Biochemist: The target is a PEP-CTERM/exosortase system-associated acyltransferase from Azohydromonas.

Target sequence: MENNTLIDRFTRHFDLLPARDAASRREVLRLRHAVYCEELGYEPVTPSGLEQDEFDAHSSFALLRHRASGRTAGCVRLIRHPGHEGWRFPFERACGERLHPDYMDPAHRAGASEVSRLAVHQDFRRRRGEHDTPVGSGAPVSDISDRQYPLIAMGLFLAATALILNHGSEQSFVMVEPRLSRLLGSCGLNYTPVGELVEHHGLRGPYRTQRAEMLQYLRPESRALLEHLRDVLR

Starting binder: MDEEIRDLFYDLIEYLMRGFSNGGEVEDDAKEFVDEFLFNKESMKEVLDDMEEFLDEVEDYEEDKEEIKELREKIKKLREILSE

The two are predicted to dock like this:
Amino acid sequence: MENNTLIDRFTRHFDLLPARDAASRREVLRLRHAVYCEELGYEPVTPSGLEQDEFDAHSSFALLRHRASGRTAGCVRLIRHPGHEGWRFPFERACGERLHPDYMDPAHRAGASEVSRLAVHQDFRRRRGEHDTPVGSGAPVSDISDRQYPLIAMGLFLAATALILNHGSEQSFVMVEPRLSRLLGSCGLNYTPVGELVEHHGLRGPYRTQRAEMLQYLRPESRALLEHLRDVLR
Amino acid sequence: MDEEIRDLFYDLIEYLMRGFSNGGEVEDDAKEFVDEFLFNKESMKEVLDDMEEFLDEVEDYEEDKEEIKELREKIKKLREILSE
Repeated sequence: MENNTLIDRFTRHFDLLPARDAASRREVLRLRHAVYCEELGYEPVTPSGLEQDEFDAHSSFALLRHRASGRTAGCVRLIRHPGHEGWRFPFERACGERLHPDYMDPAHRAGASEVSRLAVHQDFRRRRGEHDTPVGSGAPVSDISDRQYPLIAMGLFLAATALILNHGSEQSFVMVEPRLSRLLGSCGLNYTPVGELVEHHGLRGPYRTQRAEMLQYLRPESRALLEHLRDVLR
Repeated sequence: MDEEIRDLFYDLIEYLMRGFSNGGEVEDDAKEFVDEFLFNKESMKEVLDDMEEFLDEVEDYEEDKEEIKELREKIKKLREILSE
């Protein structure tokens, strides 16, 4: 009898926040360090315990907070083109000549963006079964309200989409494993390959989405959550 | 959803979710994804088409050729079931 729509389940467990002030930005950078430096080893461990790069200066961030624990569960970054002629996104630098010649409409370059640094803290990923939640076992995990990783992942995918839409990007890019691009497509988030695969922390490729397609294929529940996140991230 | 159909889709979606998981366990997450986001024969057929196209694209890059073969067999089995 209880209504278990996607938006109800998400908002019961998580707050999604823009990370605009220094404190919340530091939370993002610390989470990136925990995931990309300590867990995965993709970036060097730093003395500050923060993972950051030159693209952060031109970026918007979303931060996922777990309500019950108050902890930062996840984040995602949208790099915005800074308007400088000759400036290149990370995916452009990584792929180089492996990009398709028409990967980007040059008329939309100044408004383009790249999604990156999508991270979920390992304590918020299921590693041993449904009973091993990152915040302990205070509530029965078998309840319909406790399916955390798909909720977190979908929430972050839609948060990235909300950031793109709120920025007004006509075209946005990701640098991901091909499997993730197809998973996004199965959720209604269509990404088109725009270059060859390259070695970049495993085999990854550049993919593009366009503004016209971002809402077209979403299911009603996902679209409702997306619109909620657009409001939250304004 | 038929239990056999669902179990086969779990395996396909689990394979895709390894691209996101940061190396964590994905089996239960794949089950929840299928239960939440795959609902009818037309959606399922579209996912199978996309998955076959994907496997064609990545087969030369994938180190575990036997897993690719197994995934193709599961897709073939799903198409047979869904054509009924």

Structural biologist: All the structures and changes in binding here are predictions, not measurements.

Biochemist: Would you expect histidine in place of the binder's Leu16, with tryptophan in place of Ser21, to destabilise the complex?

Structural biologist: Yes, it is likely destabilised. Leu16, in the binder's first helix, lies against target Arg179, Arg182 and Leu183, while Ser21, in the following loop, just grazes target Tyr149. The variant has no reliable pose. Polar histidine may suit that patch poorly, or tryptophan may crowd the loop.

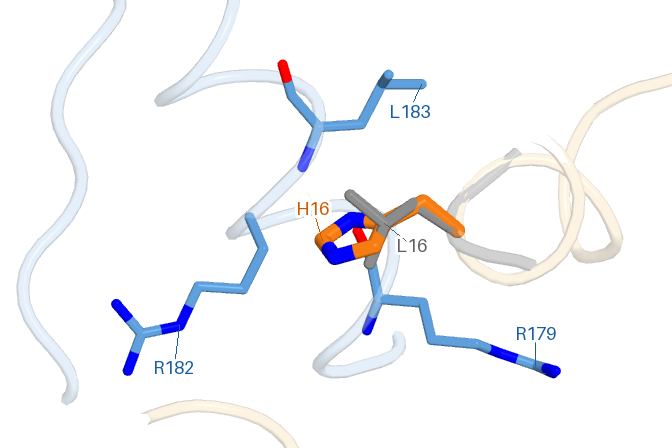
Histidine in place of Leu16, overlaid on the earlier pose near target Arg179, Arg182 and Leu183, with the old side chain gray, the new orange and target residues blue. Here and below, any dashes link polar atoms that lie close in one sampled model; only those that persist from model to model count as bonds in the text.

Biochemist: Is histidine in place of Gly19, with tyrosine in place of Glu36, expected to enhance or reduce affinity?

Structural biologist: It is expected to reduce it sharply. Gly19, in the first helix, skims target Glu177, Arg179 and Leu180, perhaps leaving little room for a side chain. Glu36, in the second helix, forms a salt bridge with target Arg9 that neutral tyrosine cannot reproduce. Either could matter, and the variant cannot be placed confidently.

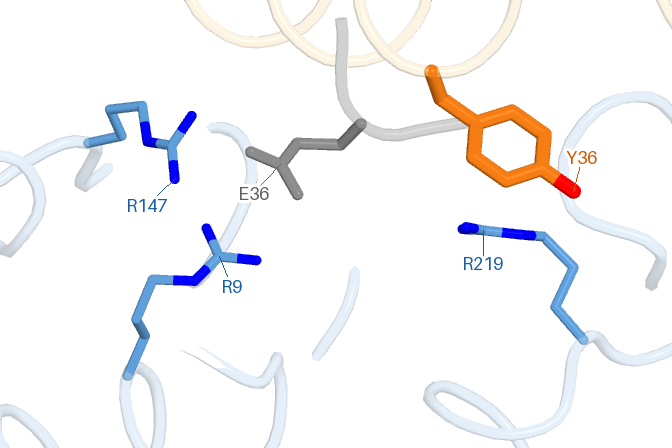
Tyrosine in place of Glu36, overlaid near target Arg9, Arg147 and Arg219.

Biochemist: With lysine in place of Leu16 and leucine in place of Phe20, which way does binding move?

Structural biologist: Downward: predicted binding deteriorates. Phe20 reaches from the loop into a hydrophobic pocket of target Leu118, Tyr149, Ala153, Phe157 and Leu180. The new pose is uncertain, but leucine may underfill that pocket, and lysine would bring positive charge beside the target's arginines.

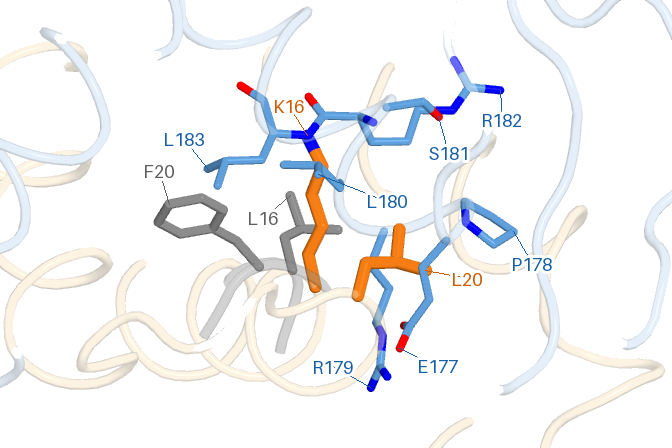
Lysine in place of Leu16 and leucine in place of Phe20, overlaid near target Glu177 through Leu183.

Biochemist: Would methionine in place of Arg18 destabilise the complex?

Structural biologist: Yes, that is the prediction. Arg18, in the first helix, sits near the like charge of target Arg179, so removing it might seem helpful. No dependable pose emerges, and the contacts don't explain the decline.

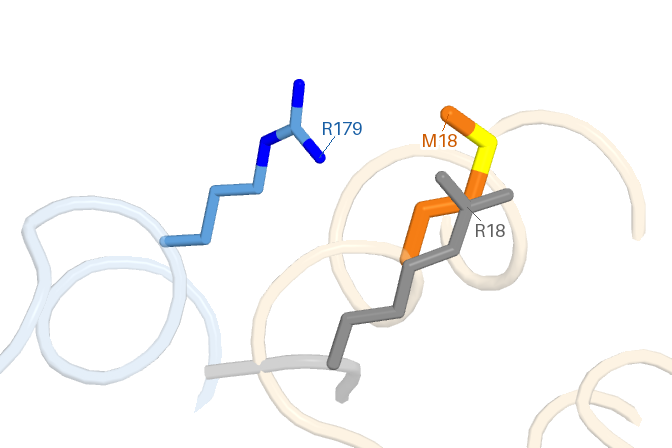
Methionine in place of Arg18, near target Arg179.

Biochemist: Should glutamine in place of Tyr15 enhance or reduce affinity?

Structural biologist: A large reduction is expected. Tyr15, also in the first helix, rests against target Arg179. Aromatic rings offer arginine a broad face that glutamine lacks, a plausible reason, though the variant's placement is unresolved.

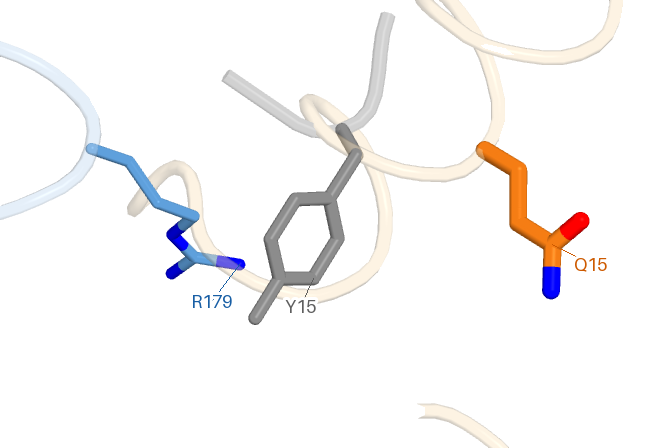
Glutamine in place of Tyr15, overlaid near target Arg179.

Biochemist: Which direction does binding take with lysine in place of Gly19 and tryptophan in place of Phe39?

Structural biologist: Steeply downward, as modelled. Lysine would add bulk and positive charge near target Arg179, while tryptophan enlarges a loop residue that leans on target Arg219. Without a trustworthy pose, crowding at position 19 is only an inference, though it fits the histidine variant too.

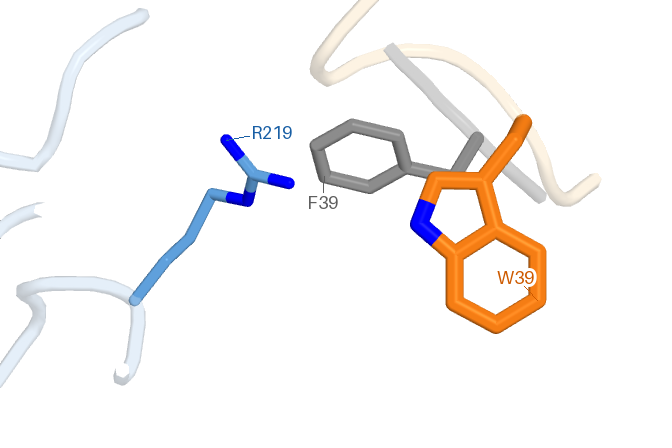
Tryptophan in place of Phe39, overlaid near target Arg219.

Biochemist: Would you expect glutamate in place of Ser21, with lysine in place of Glu46, to destabilise the complex?

Structural biologist: No, it is predicted to be greatly stabilised, and this becomes the current lead. Where serine hardly reached the target, Glu21 packs against and hydrogen-bonds to target Tyr42 and forms a salt bridge with target Arg204. The pose shifts, adding hydrogen bonds from binder Asn22 to target Tyr36 and the Leu118 backbone, and from binder Asp29 to the target's Leu151 backbone. Position 46, in the third helix, has no steady contact before or after. Glu21 seems the likelier contributor, but this step doesn't isolate it.

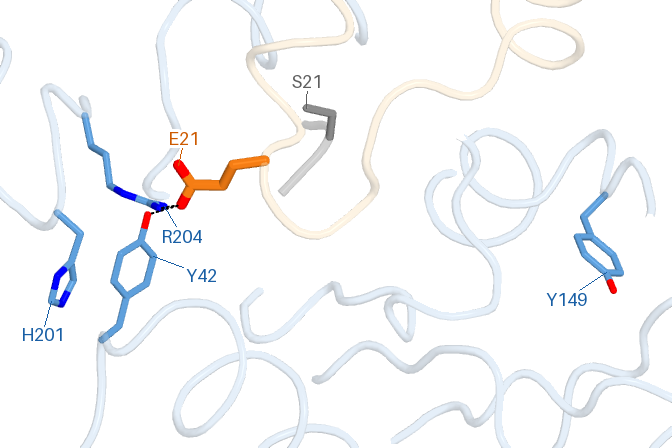
Glutamate in place of Ser21, near target Tyr42, Tyr149, His201 and Arg204.

Biochemist: Is tryptophan in place of Leu16, with leucine in place of Phe33, likely to enhance or reduce affinity?

Structural biologist: It is expected to reduce it substantially. In the current lead, Phe33 in the second helix nestles among target Ala153, Met154, Phe157, Leu183 and Cys187. Leucine may leave a gap there, and tryptophan may be too bulky at position 16, but there is no clear pose to check against.

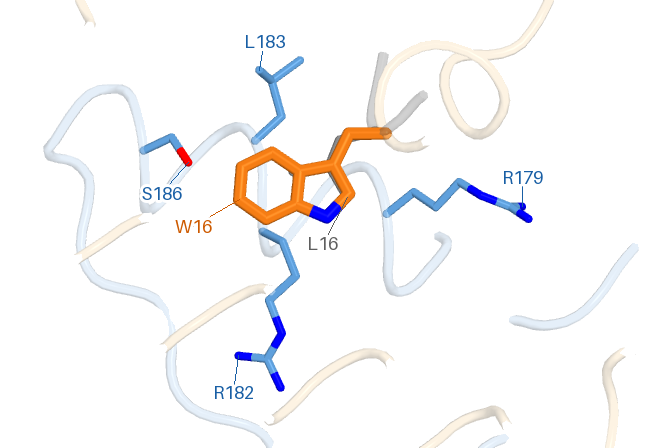
Tryptophan in place of Leu16, near target Arg179, Arg182, Leu183 and Ser186.

Biochemist: For proline in place of Glu27, which way does binding go?

Structural biologist: Far downward, by prediction. Glu27, in the second helix, forms a salt bridge with target Arg128, whereas proline lies against target Arg126 and Tyr149. The binder shifts, losing its hydrogen bonds to target Tyr42 and the Leu151 backbone. Both the missing charge and proline's constrained backbone could contribute.

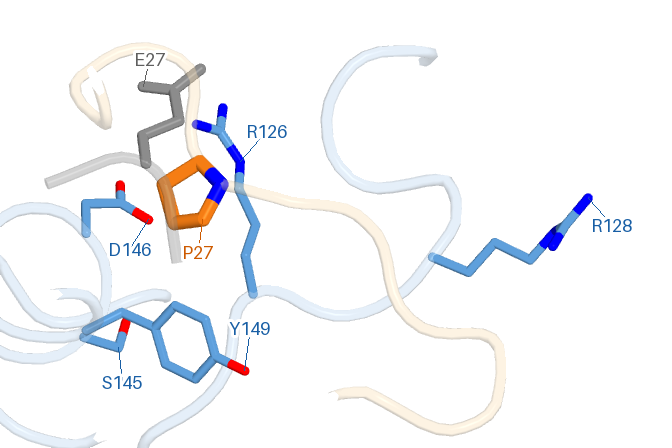
Proline in place of Glu27, near target Arg126, Arg128 and Tyr149.

Biochemist: Would histidine in place of Asn22, with glycine in place of Tyr61, destabilise the complex?

Structural biologist: Yes, it is likely destabilised. Asn22 hydrogen-bonds to target Tyr36 and the backbones of Leu118 and Val120. Histidine stays against target Ala119 and adds packing on Val120 and Arg125, but trades those bonds for a backbone hydrogen bond to Arg125. Glycine removes the third helix's contact with target Leu203 and may loosen that helix. Their effects can't be separated.

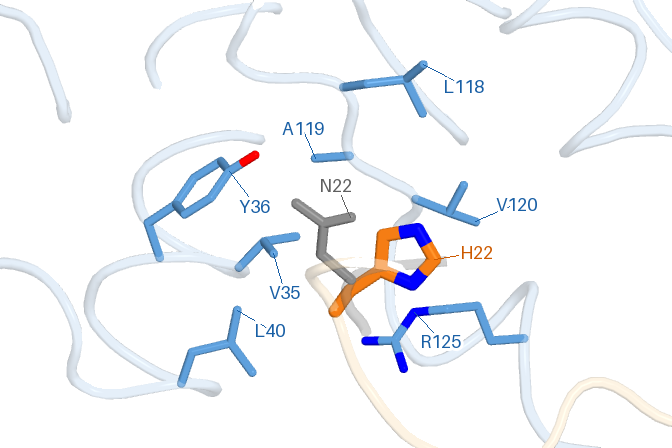
Histidine in place of Asn22, near target Tyr36, Leu118, Ala119, Val120 and Arg125.

Biochemist: Should glutamine in place of Glu32, with aspartate in place of Phe54, enhance or reduce affinity?

Structural biologist: A reduction is expected. Glu32 pairs with target Arg9 and touches Leu151, while glutamine meets target Pro150 instead. Phe54, in the third helix, covers target Pro178, Arg179 and Arg182; aspartate keeps only Arg182, though with a salt bridge. The pose shifts, and binder Glu21 loses its bonds to target Tyr42 and Arg204. The new charge pair apparently cannot repay those losses.

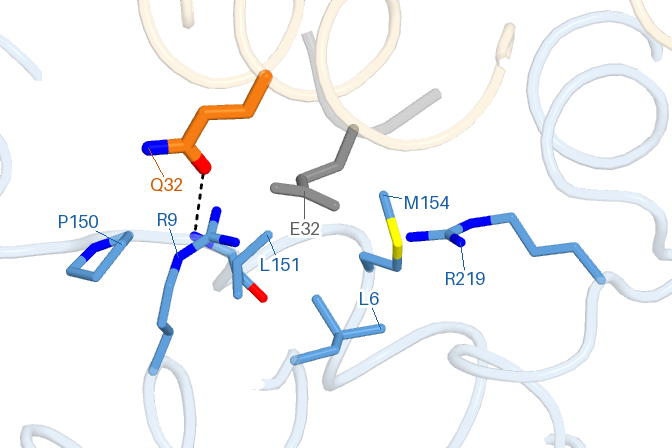
Glutamine in place of Glu32, near target Arg9, Pro150 and Leu151.

Biochemist: Where does binding go with glycine in place of Val26?

Structural biologist: Upward: predicted binding improves, and Gly26 joins the current lead. Either residue merely brushes target Arg126, so contacts don't account for it. Glycine might let the binder's loop adopt a more comfortable shape.

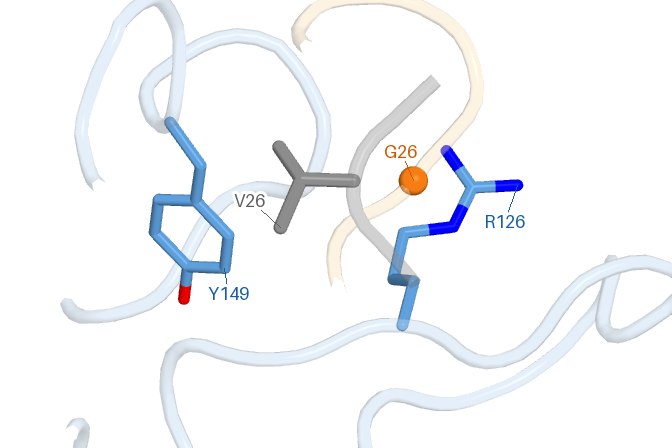
Glycine in place of Val26, near target Arg126 and Tyr149.

Biochemist: Would you expect tyrosine in place of Phe20, with glutamine in place of Phe33, to destabilise the complex?

Structural biologist: Yes, severely, in the prediction. Both phenylalanines occupy the hydrophobic surface around target Ala153 and Phe157. In the shifted pose, Tyr20 has no lasting contact, and Gln33 hydrogen-bonds to target Ser186 instead. That surface probably disfavors polar groups, though neither mutation can be blamed alone.

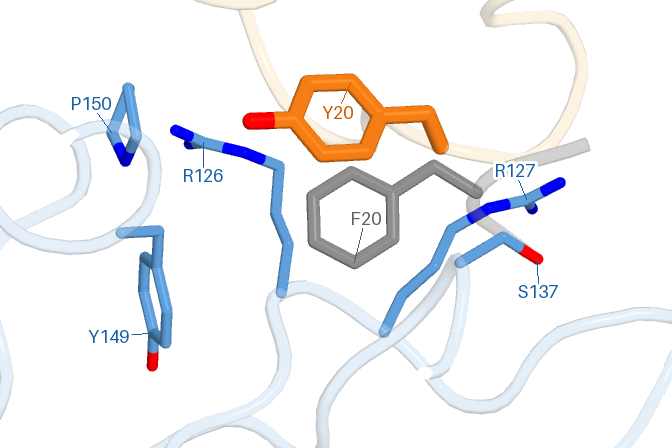
Tyrosine in place of Phe20, with the old binder overlaid on the new pose, near target Arg126, Arg127, Tyr149 and Pro150.

Biochemist: Is alanine in place of Glu25, with leucine in place of Phe54, expected to enhance or reduce affinity?

Structural biologist: It is expected to enhance it, and both enter the current lead. Leucine preserves the packing against target Pro178, Arg179 and Arg182, while loop position 25 remains at the fringe of the interface. Binder Asn22 gains contacts with target Ala119 and Arg125, although binder Glu32 loses its salt bridge to target Arg9. The loop may settle better, but which mutation helps is unclear.

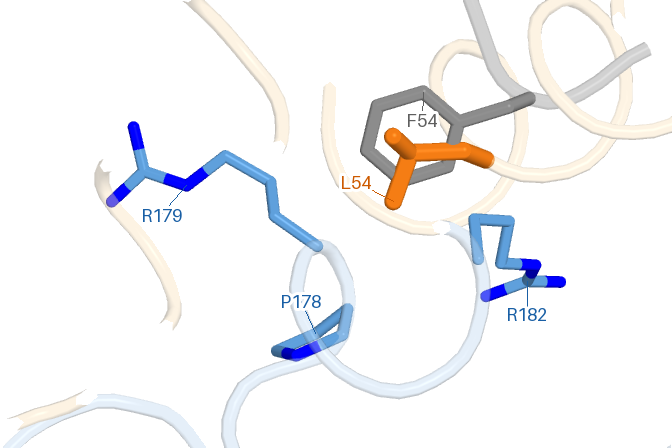
Leucine in place of Phe54, near target Pro178, Arg179 and Arg182.

Biochemist: With leucine in place of Phe20 and phenylalanine in place of Leu54, which way does binding move?

Structural biologist: Strongly downward, as computed. Leu20 retains target Phe157 and Leu180 but exchanges Leu118 and Val120 for Tyr149 and Leu183, and binder Asn22 loses target Ala119 and Arg125. Position 54 keeps its partners. This suggests the pocket prefers an aromatic ring, although restoring Phe54 may also cost something.

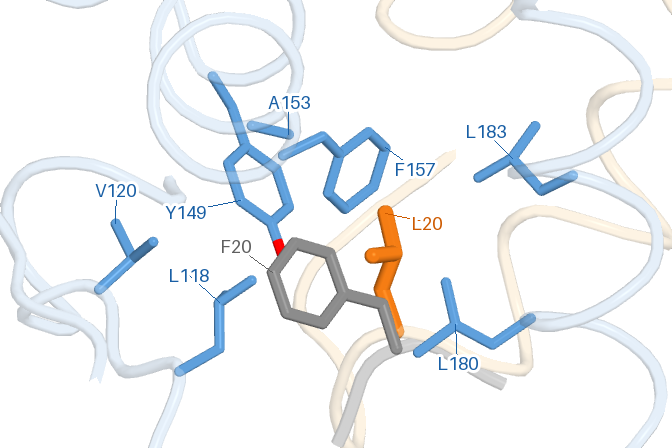
Leucine in place of Phe20, near target Leu118, Val120, Phe157 and Leu180.

Biochemist: Would proline in place of Leu16 destabilise the complex?

Structural biologist: Yes, a large loss of stability is predicted. Proline still touches target Arg179 and Leu183 but no longer reaches Arg182. It also lacks the backbone hydrogen that helical bonding needs, so it may distort the first helix.

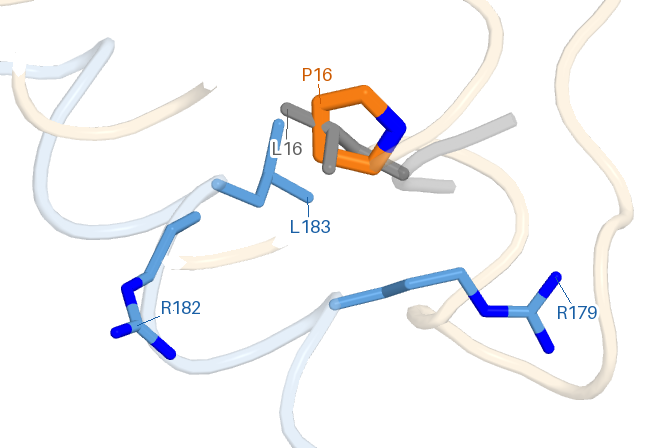
Proline in place of Leu16, near target Arg179, Arg182 and Leu183.

Biochemist: Which design ranks best overall?

Structural biologist: The one carrying Glu21, Ala25, Gly26, Lys46 and Leu54. Its predicted binding is far better than the starting binder's, and its interface is modelled confidently.

Its sequence: MDEEIRDLFYDLIEYLMRGFENGGAGEDDAKEFVDEFLFNKESMKKVLDDMEELLDEVEDYEEDKEEIKELREKIKKLREILSE

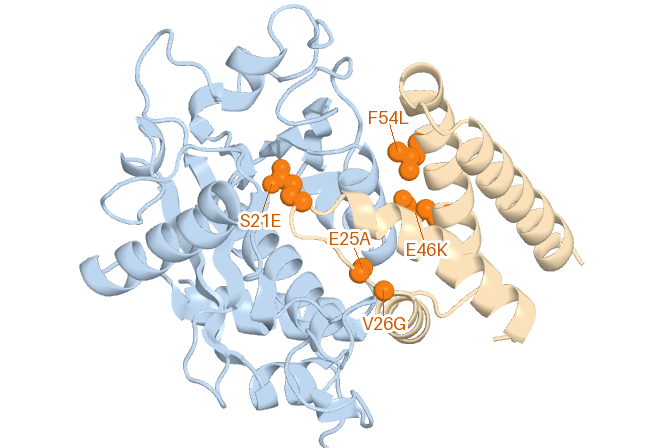
The whole final complex, target pale blue and binder pale orange, with side chains that differ from the start as orange spheres.

Biochemist: So what does this target want from a binder?

Structural biologist: The predictions favor a hydrophobic center. Binder Phe20 sits among target Leu118, Val120, Phe157 and Leu180, and binder Phe33 against target Leu183 and Cys187. The binder's aromatic Tyr15 and aliphatic Leu16 and Leu54 cover the target helix around Arg179.

Around that center, they favor acidic side chains facing arginines: binder Glu21 with target Arg204, Asp28 with target Arg147, Asp29 with target Arg126, Glu36 with target Arg9 and Arg219, and Glu53 and Glu57 with target Arg182. Several of those rest on modelled contacts alone. The binder's loop does best with hydrogen-bonding Asn22 and small residues at 25 and 26.

They disfavor proline at binder positions 16 or 27, glutamine at 15 and methionine at 18. Less certainly, because those mutations come in pairs, they argue against bulk at 19, polar or oversized residues at 16, smaller or more polar ones at 20 and 33, and aspartate at 54.